Engineer: How does a nanobody grip a site that combines an acidic helix, a greasy strand and a loose-looking tail, when charges need partners and nonpolar groups need cover? The target is a barstar domain-containing protein from Eubacteriales.

Target: MKLLLLDMNEMESEEAVHNYLMEKLAFPDYYGKNLDALSDMLTDGAAGNVCVELVRCTALDAPVKKFEAKLETVLEDAAQTVEERDGKFYAVFAGFEPLEPSSMWG

Starting binder: QVQLVESGGGLVQAGGSLRLSCAASRRTSSINTMAWFRQAPGKEREFVAKITWRTGYKTYGDSVKGRFTISRDNAEYLVYLQMDSLKPEDTAVYYCAAGVLLANVKDPSFYAYWGQGTQVTVSS

The two are predicted to dock like this:
Amino acid sequence: MKLLLLDMNEMESEEAVHNYLMEKLAFPDYYGKNLDALSDMLTDGAAGNVCVELVRCTALDAPVKKFEAKLETVLEDAAQTVEERDGKFYAVFAGFEPLEPSSMWG
Amino acid sequence: QVQLVESGGGLVQAGGSLRLSCAASRRTSSINTMAWFRQAPGKEREFVAKITWRTGYKTYGDSVKGRFTISRDNAEYLVYLQMDSLKPEDTAVYYCAAGVLLANVKDPSFYAYWGQGTQVTVSS
């Protein structure tokens, strides 16, 4: 399982998040860079066996905060959909800092 | 560290009902999933049910689906397991667990926090 850190504090915009995911998960060039397209990519298995760890933006008034909440919904729904298909995609919603590996596993 | 405390176990006759509770000592923003596992003597821990905190999505083990209901208290870090139509094969120690993963992770190794367990005994 590959762990991909998505630190929302390093994202200047919604487009920056989509570009990051497209690059790190090797989405095809036709990726539409919107949440519906992301959902399709994740549920179709384009990401492979990966866990996306979302670190939340600390600036509560940042423009990306509303997008962050929508992104969390998409990630959670994708993880559940992939689970129903016996696939492998995982999500973790960290607080404002990356989790220690020992806090992720028993 | 998060501490989990189970309660509500006991002795019940087959066909009866029992409700387990799990209280977390505190909530962290990183705990996304709470679950119940059970273990009978000489057996591996078996996944029973999980619930996600954000959306309340529920997953059940095949052996309990339709008989058990997991739920949570929206105001607190409290998770419940309502067990109906109990059978002798439901006899086990029931454990509350908490983890960060959102997928249906039936492997106990994906849960970092565990309670001490509560005994449920179903007599015929």

Analyst: All structures and outcomes here are computed, with no experimental confirmation. Numbering is sequential along each chain, not by an antibody scheme, and swaps always refer to the binder.

Engineer: Are S29E and A112Y likely to make the binder stickier?

Analyst: No, likely unchanged. Glu29 in CDR1 only grazes the target, as serine did. Tyr112 in CDR3 extends alanine's contact with target Ser103 to Trp105 and Gly106, without evident benefit. The starting design remains the current lead.

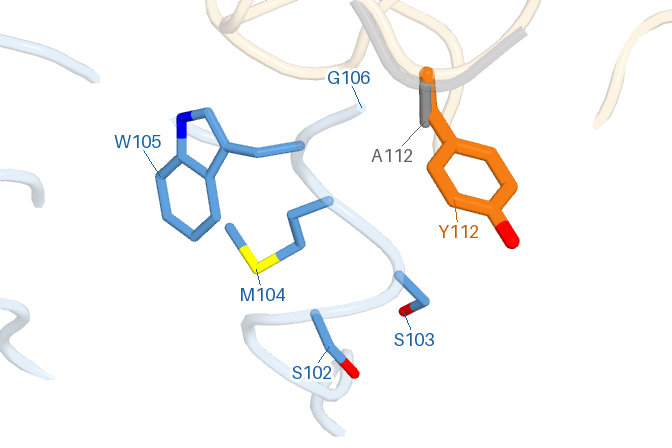
A112Y near target Ser103, Trp105 and Gly106, with the old side chain gray, the new orange and target residues blue. Dashes in these pictures mark polar contacts in a single prediction; the text counts only contacts that most of the models share.

Engineer: Tell me plainly whether S29Y with A103Y helps or harms.

Analyst: It harms predicted binding. The binder's Ala103, in CDR3, rested against target Tyr90, and the variant has no reliable placement. Crowding is possible, but either tyrosine could be responsible.

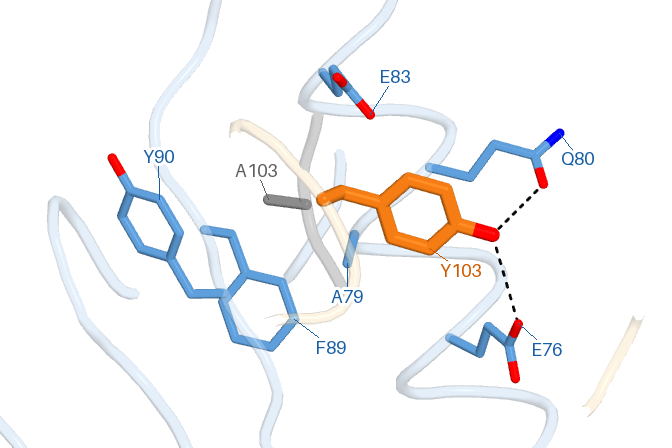
A103Y near target Ala79, Glu83 and Tyr90.

Engineer: Do Y57D and S109R weaken or strengthen binding?

Analyst: They weaken it, the prediction says. Tyr57 in CDR2 lay against target Gln80 and hydrogen-bonded to Glu84, while Ser109 in CDR3 bonded to target Gly106 through its backbone. The new pose is uncertain, though aspartate facing an acidic helix could plausibly be repelled.

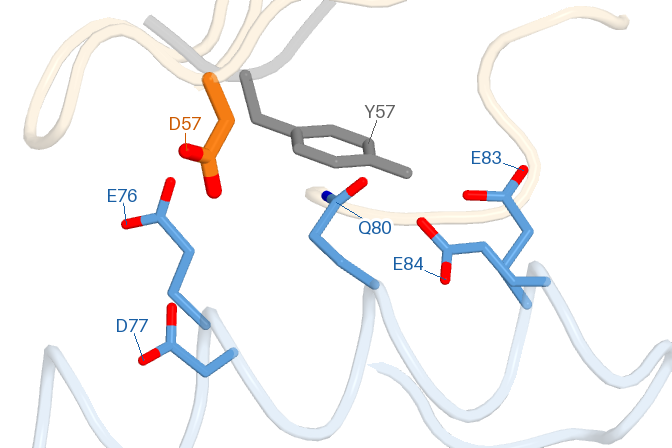
Y57D near target Asp77, Gln80 and Glu84.

Engineer: Is the S29L, A103G version a better binder than the current lead?

Analyst: Yes, it's predicted to be far better, and it becomes the current lead. Leu29 settles against target Gly95 and Phe96, which serine didn't engage firmly. Gly103 gives up alanine's packing against target Tyr90, while binder Thr59 and Asn104 gain hydrogen bonds to target Glu83 and Asp86. Removing the methyl may let the loop seat better, but the credit is shared.

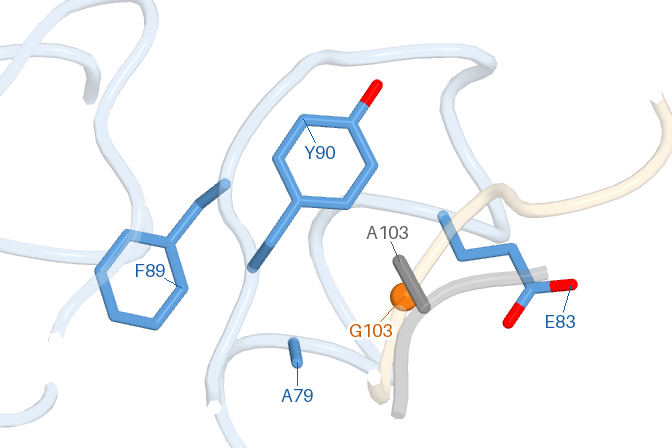
A103G near target Ala79, Glu83, Phe89 and Tyr90.

Engineer: Quick sanity check on N32D and G103Y: gain, loss, or wash?

Analyst: A large predicted loss. Asn32 in CDR1 touched target Phe93, and Gly103 skimmed the surface around target Tyr90. No dependable pose remains to explain it, although tyrosine at 103 again accompanies a setback.

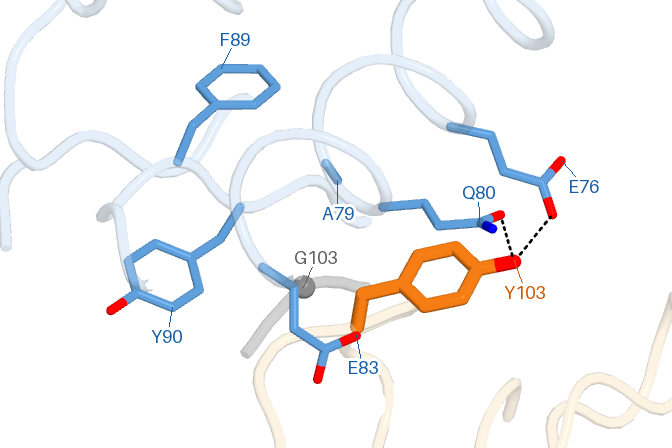
G103Y near target Ala79, Glu83 and Tyr90.

Engineer: Are V100Y and A112V likely to make it stickier?

Analyst: Yes, likely stickier, and both enter the current lead. Tyr100 in CDR3 meets the same target residues as valine, Val92, Leu99 and Met104, and its ring may cover this nonpolar patch more fully. Position 112 shifts from target Ser103 to Trp105, and binder Asn32 regains a hydrogen bond to target Phe93's backbone.

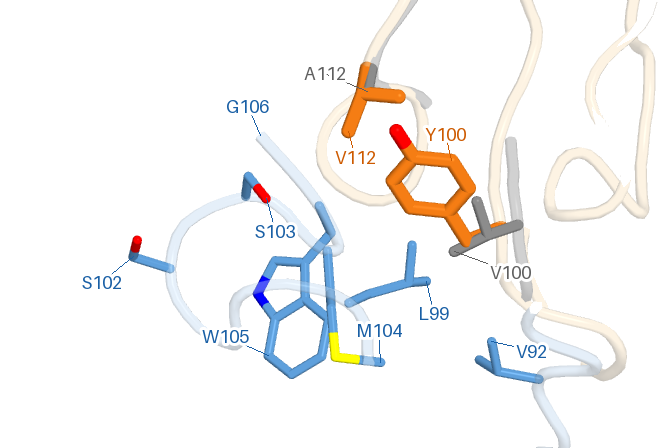
V100Y and A112V near target Val92, Leu99, Met104 and Trp105.

Engineer: Does L102R with F110M help or harm?

Analyst: It harms predicted binding greatly. Arg102 in CDR3 keeps leucine's contacts with target Glu76, Ala91 and Phe93 and adds a salt bridge to Glu76. Met110 touches target Tyr90 as phenylalanine did. However, binder Asn32 loses target Phe93. A new salt bridge may not repay putting a charge in a largely nonpolar spot.

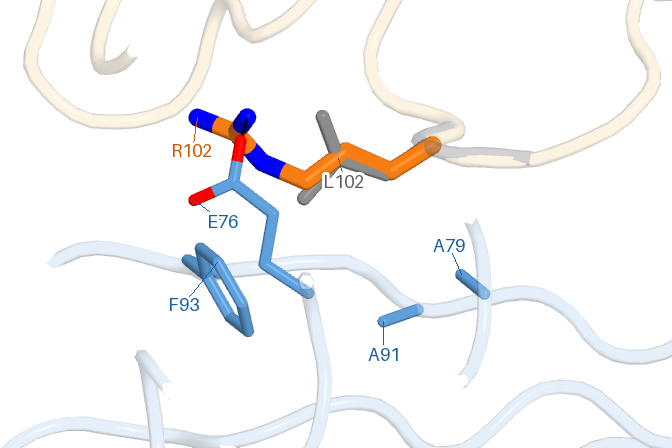
L102R near target Glu76, Ala91 and Phe93.

Engineer: Do T55L and S109E weaken or strengthen binding?

Analyst: They strengthen it in the model, giving a new current lead. Leu55 in CDR2 still hydrogen-bonds to target Glu76, through its backbone, and now also covers Thr73. Glu109 keeps serine's backbone bond to target Gly106. The extra helix coverage may be what helps, even though binder Arg54 loses its salt bridge to target Glu76.

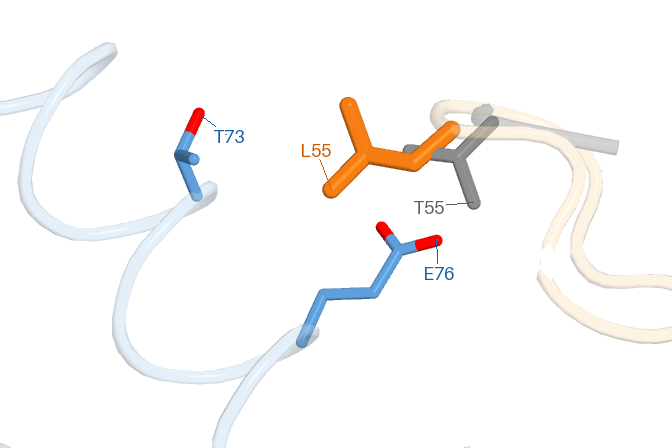
T55L near target Thr73 and Glu76.

Engineer: Is the L29I, E109M version a better binder?

Analyst: No, they're predicted to be on par, so the current lead stays. Ile29 keeps target Gly95 but drops Phe96 and the hydrogen bond to Arg56, suggesting those are dispensable. Met109 retains the bond to target Gly106, which needs no particular side chain.

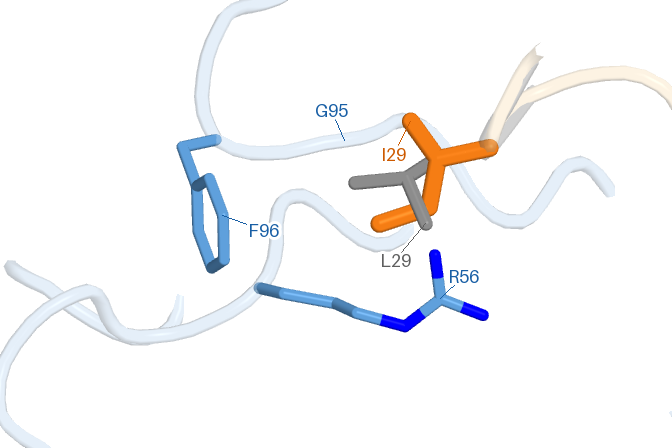
L29I near target Arg56, Gly95 and Phe96.

Engineer: Y100L and L101D: gain, loss, or wash?

Analyst: A heavy loss, as modelled. Leu100 leaves target Leu99 and Met104 and only brushes the strand. Leu101 in CDR3 nestled among target Met1, Tyr90, Val92, Met104 and Trp105, whereas aspartate keeps just Val92. A carboxylate probably suits that greasy hollow poorly, though both swaps shed packing.

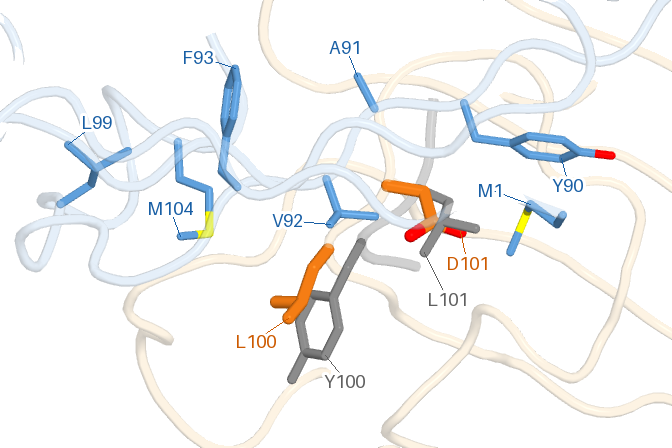
L101D and Y100L near target Tyr90, Val92, Leu99 and Met104.

Engineer: Are T59S and F110R likely to make it stickier?

Analyst: No, likely unchanged. Ser59 in CDR2 keeps the hydroxyl that bonds to target Glu83, though not threonine's packing. Arg110 only grazes target Trp105, where phenylalanine sat firmly, so that ring appears optional. Neither swap is kept.

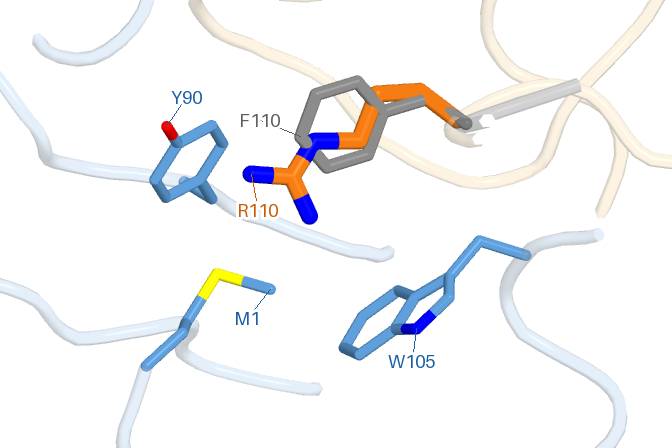
F110R near target Met1, Tyr90 and Trp105.

Engineer: Plainly, does L55P with L102A help or harm?

Analyst: It harms computed binding. Pro55 loses target Thr73 and the hydrogen bond to Glu76, and proline has no backbone NH to donate. Ala102 keeps its backbone bond to target Ala91 but no longer reaches Glu76 or Phe93. Either retreat could matter.

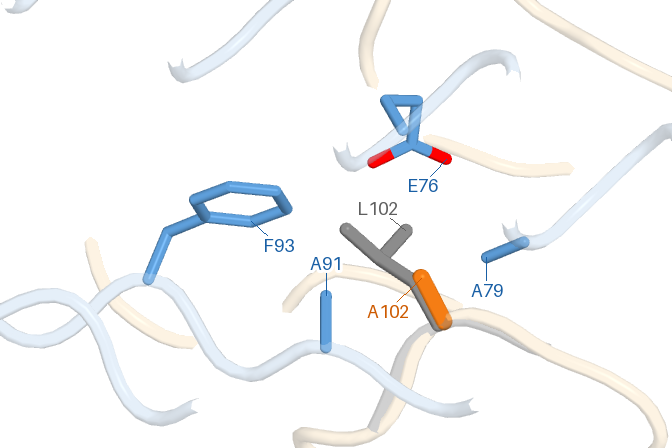
L102A near target Glu76, Ala91 and Phe93.

Engineer: Do Y100V and G103A weaken or strengthen binding?

Analyst: They weaken predicted binding sharply. Both restore starting residues. Val100 touches the same target patch with a smaller side chain. Ala103 presses on target Ala79 and Tyr90, while binder Thr59 loses target Glu83. This supports keeping the ring and the glycine without separating their effects.

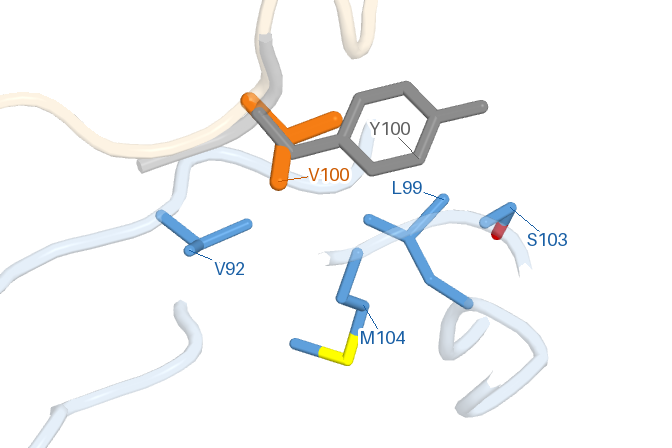
Y100V near target Val92, Leu99 and Met104.

Engineer: Is the G103S, Y111N version a better binder?

Analyst: No, it's predicted to be poorer. Ser103 pushes against target Ala79 and Glu83, and binder Leu101 loses target Tyr90. Asn111 in CDR3 gives up only tyrosine's faint touch on target Gly106. Even a small side chain at 103 may unsettle the loop, though Tyr111 could also support its shape.

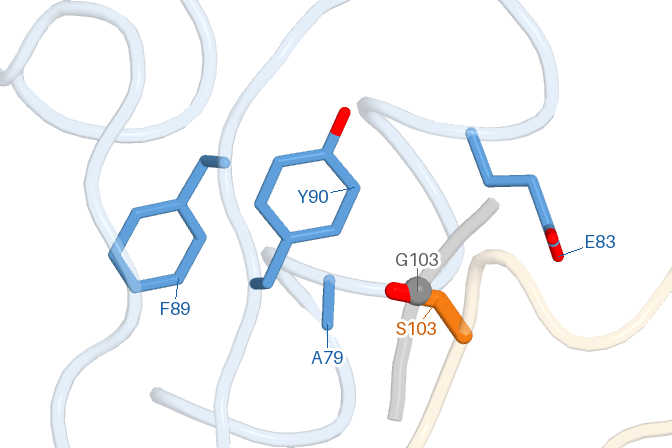
G103S near target Ala79, Glu83 and Tyr90.

Engineer: Quick check on N32Y and K50H: gain, loss, or wash?

Analyst: A large computed loss. Tyr32 forfeits asparagine's hydrogen bond and packing with target Phe93. In CDR2, Lys50 formed a salt bridge with target Glu83, which the shorter, mostly neutral histidine doesn't reproduce. Neither replacement holds a stable contact.

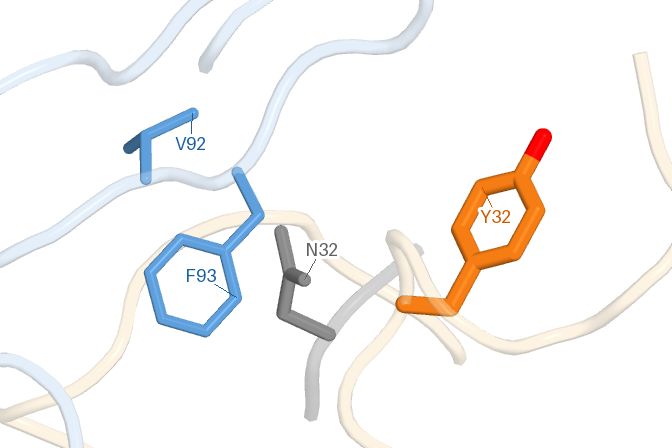
N32Y near target Val92 and Phe93.

Engineer: Are N32W and L102G likely to make it stickier?

Analyst: No, likely less sticky. The binder shifts, with Trp32 trading target Phe93 for Val92 and Leu99. Gly102 loses leucine's packing and its backbone bond to target Ala91. Leucine's bulk may be what holds that backbone against the strand, though tryptophan could also drive the move.

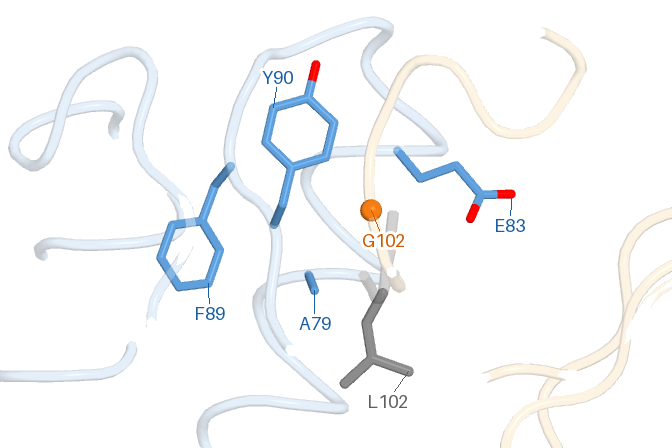
L102G near target Ala79, Glu83 and Tyr90, with the old binder laid onto the new pose.

Engineer: Does L29T with G103Q help or harm?

Analyst: It harms predicted binding badly. Thr29 keeps the bond to target Arg56 but loses Gly95 and Phe96. Gln103 adds packing and hydrogen bonds to the backbones of target Gly87 and Phe89, yet binder Asn104 loses target Asp86. Contacts gained at 103 may come at the expense of the surrounding fit.

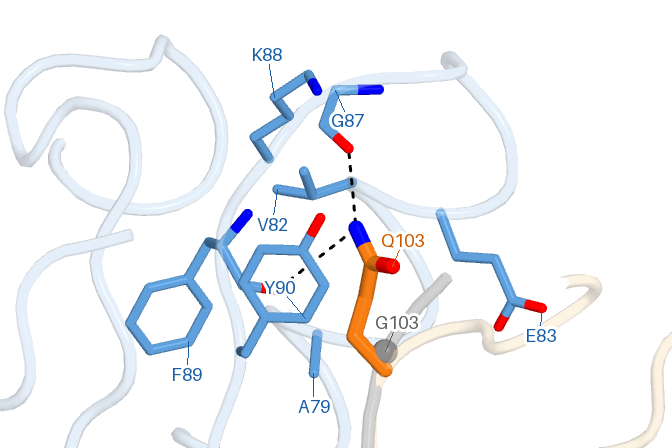
G103Q near target Glu83, Gly87, Phe89 and Tyr90.

Engineer: Do N32Y and G103L weaken or strengthen binding?

Analyst: They weaken it greatly in the prediction. Tyr32 again loses target Phe93. Leu103 fills space beside target Ala79, Glu83 and Tyr90, while binder Arg54 and Lys58 lose target Phe93 and Gln80, respectively. Nonpolar bulk seems no more welcome than polar bulk, though the tyrosine confounds this.

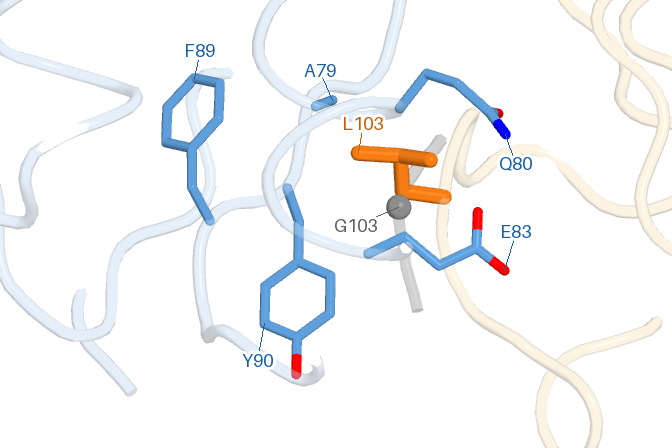
G103L near target Ala79, Glu83 and Tyr90.

Engineer: Is the L29F, Y100F version a better binder?

Analyst: No, they're modelled as on par, and neither swap is kept. Phe29 has only a glancing touch where leucine lay against target Gly95 and Phe96. Phe100 retains tyrosine's contacts and adds target Ser103, suggesting that the ring matters more than the hydroxyl.

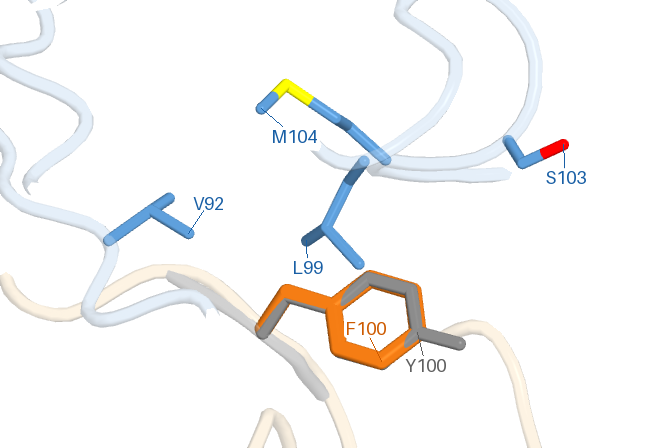
Y100F near target Val92, Leu99, Ser103 and Met104.

Engineer: Which design is best overall?

Analyst: The one carrying S29L, T55L, V100Y, A103G, S109E and A112V. It is predicted to bind far better than the start, with a confidently modelled interface.

Final binder: QVQLVESGGGLVQAGGSLRLSCAASRRTLSINTMAWFRQAPGKEREFVAKITWRLGYKTYGDSVKGRFTISRDNAEYLVYLQMDSLKPEDTAVYYCAAGYLLGNVKDPEFYVYWGQGTQVTVSS

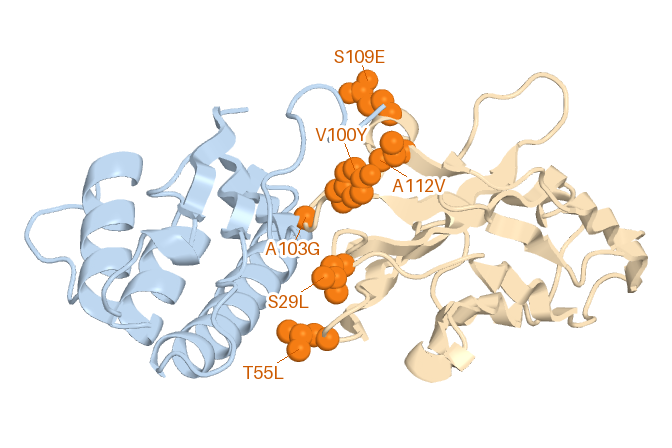
The final complex, with the target pale blue, the binder pale orange and side chains that differ from the start as orange spheres.

Engineer: What does this target want from a binder?

Analyst: Because swaps came in pairs, single-position preferences are inferences. The predictions favor a nonpolar CDR3 core: an aromatic ring at 100 over target Val92, Leu99 and Met104, leucine at 101 beside target Tyr90 and Trp105, and leucine at 102, whose backbone pairs with target Ala91. They favor glycine at 103, since every variant adding or enlarging a side chain there fares worse.

Around that core, the favored binder keeps Asn32 against target Phe93 and Leu55 on the helix. It meets the helix's acids with Lys50, Arg54, Tyr57 and a hydroxyl at 59. Binder positions 29, 109, 110 and 112 look more forgiving. The predictions argue against charging 101 or 102, shrinking 100 or 102, and placing aromatics at 32, even where such a swap adds contacts.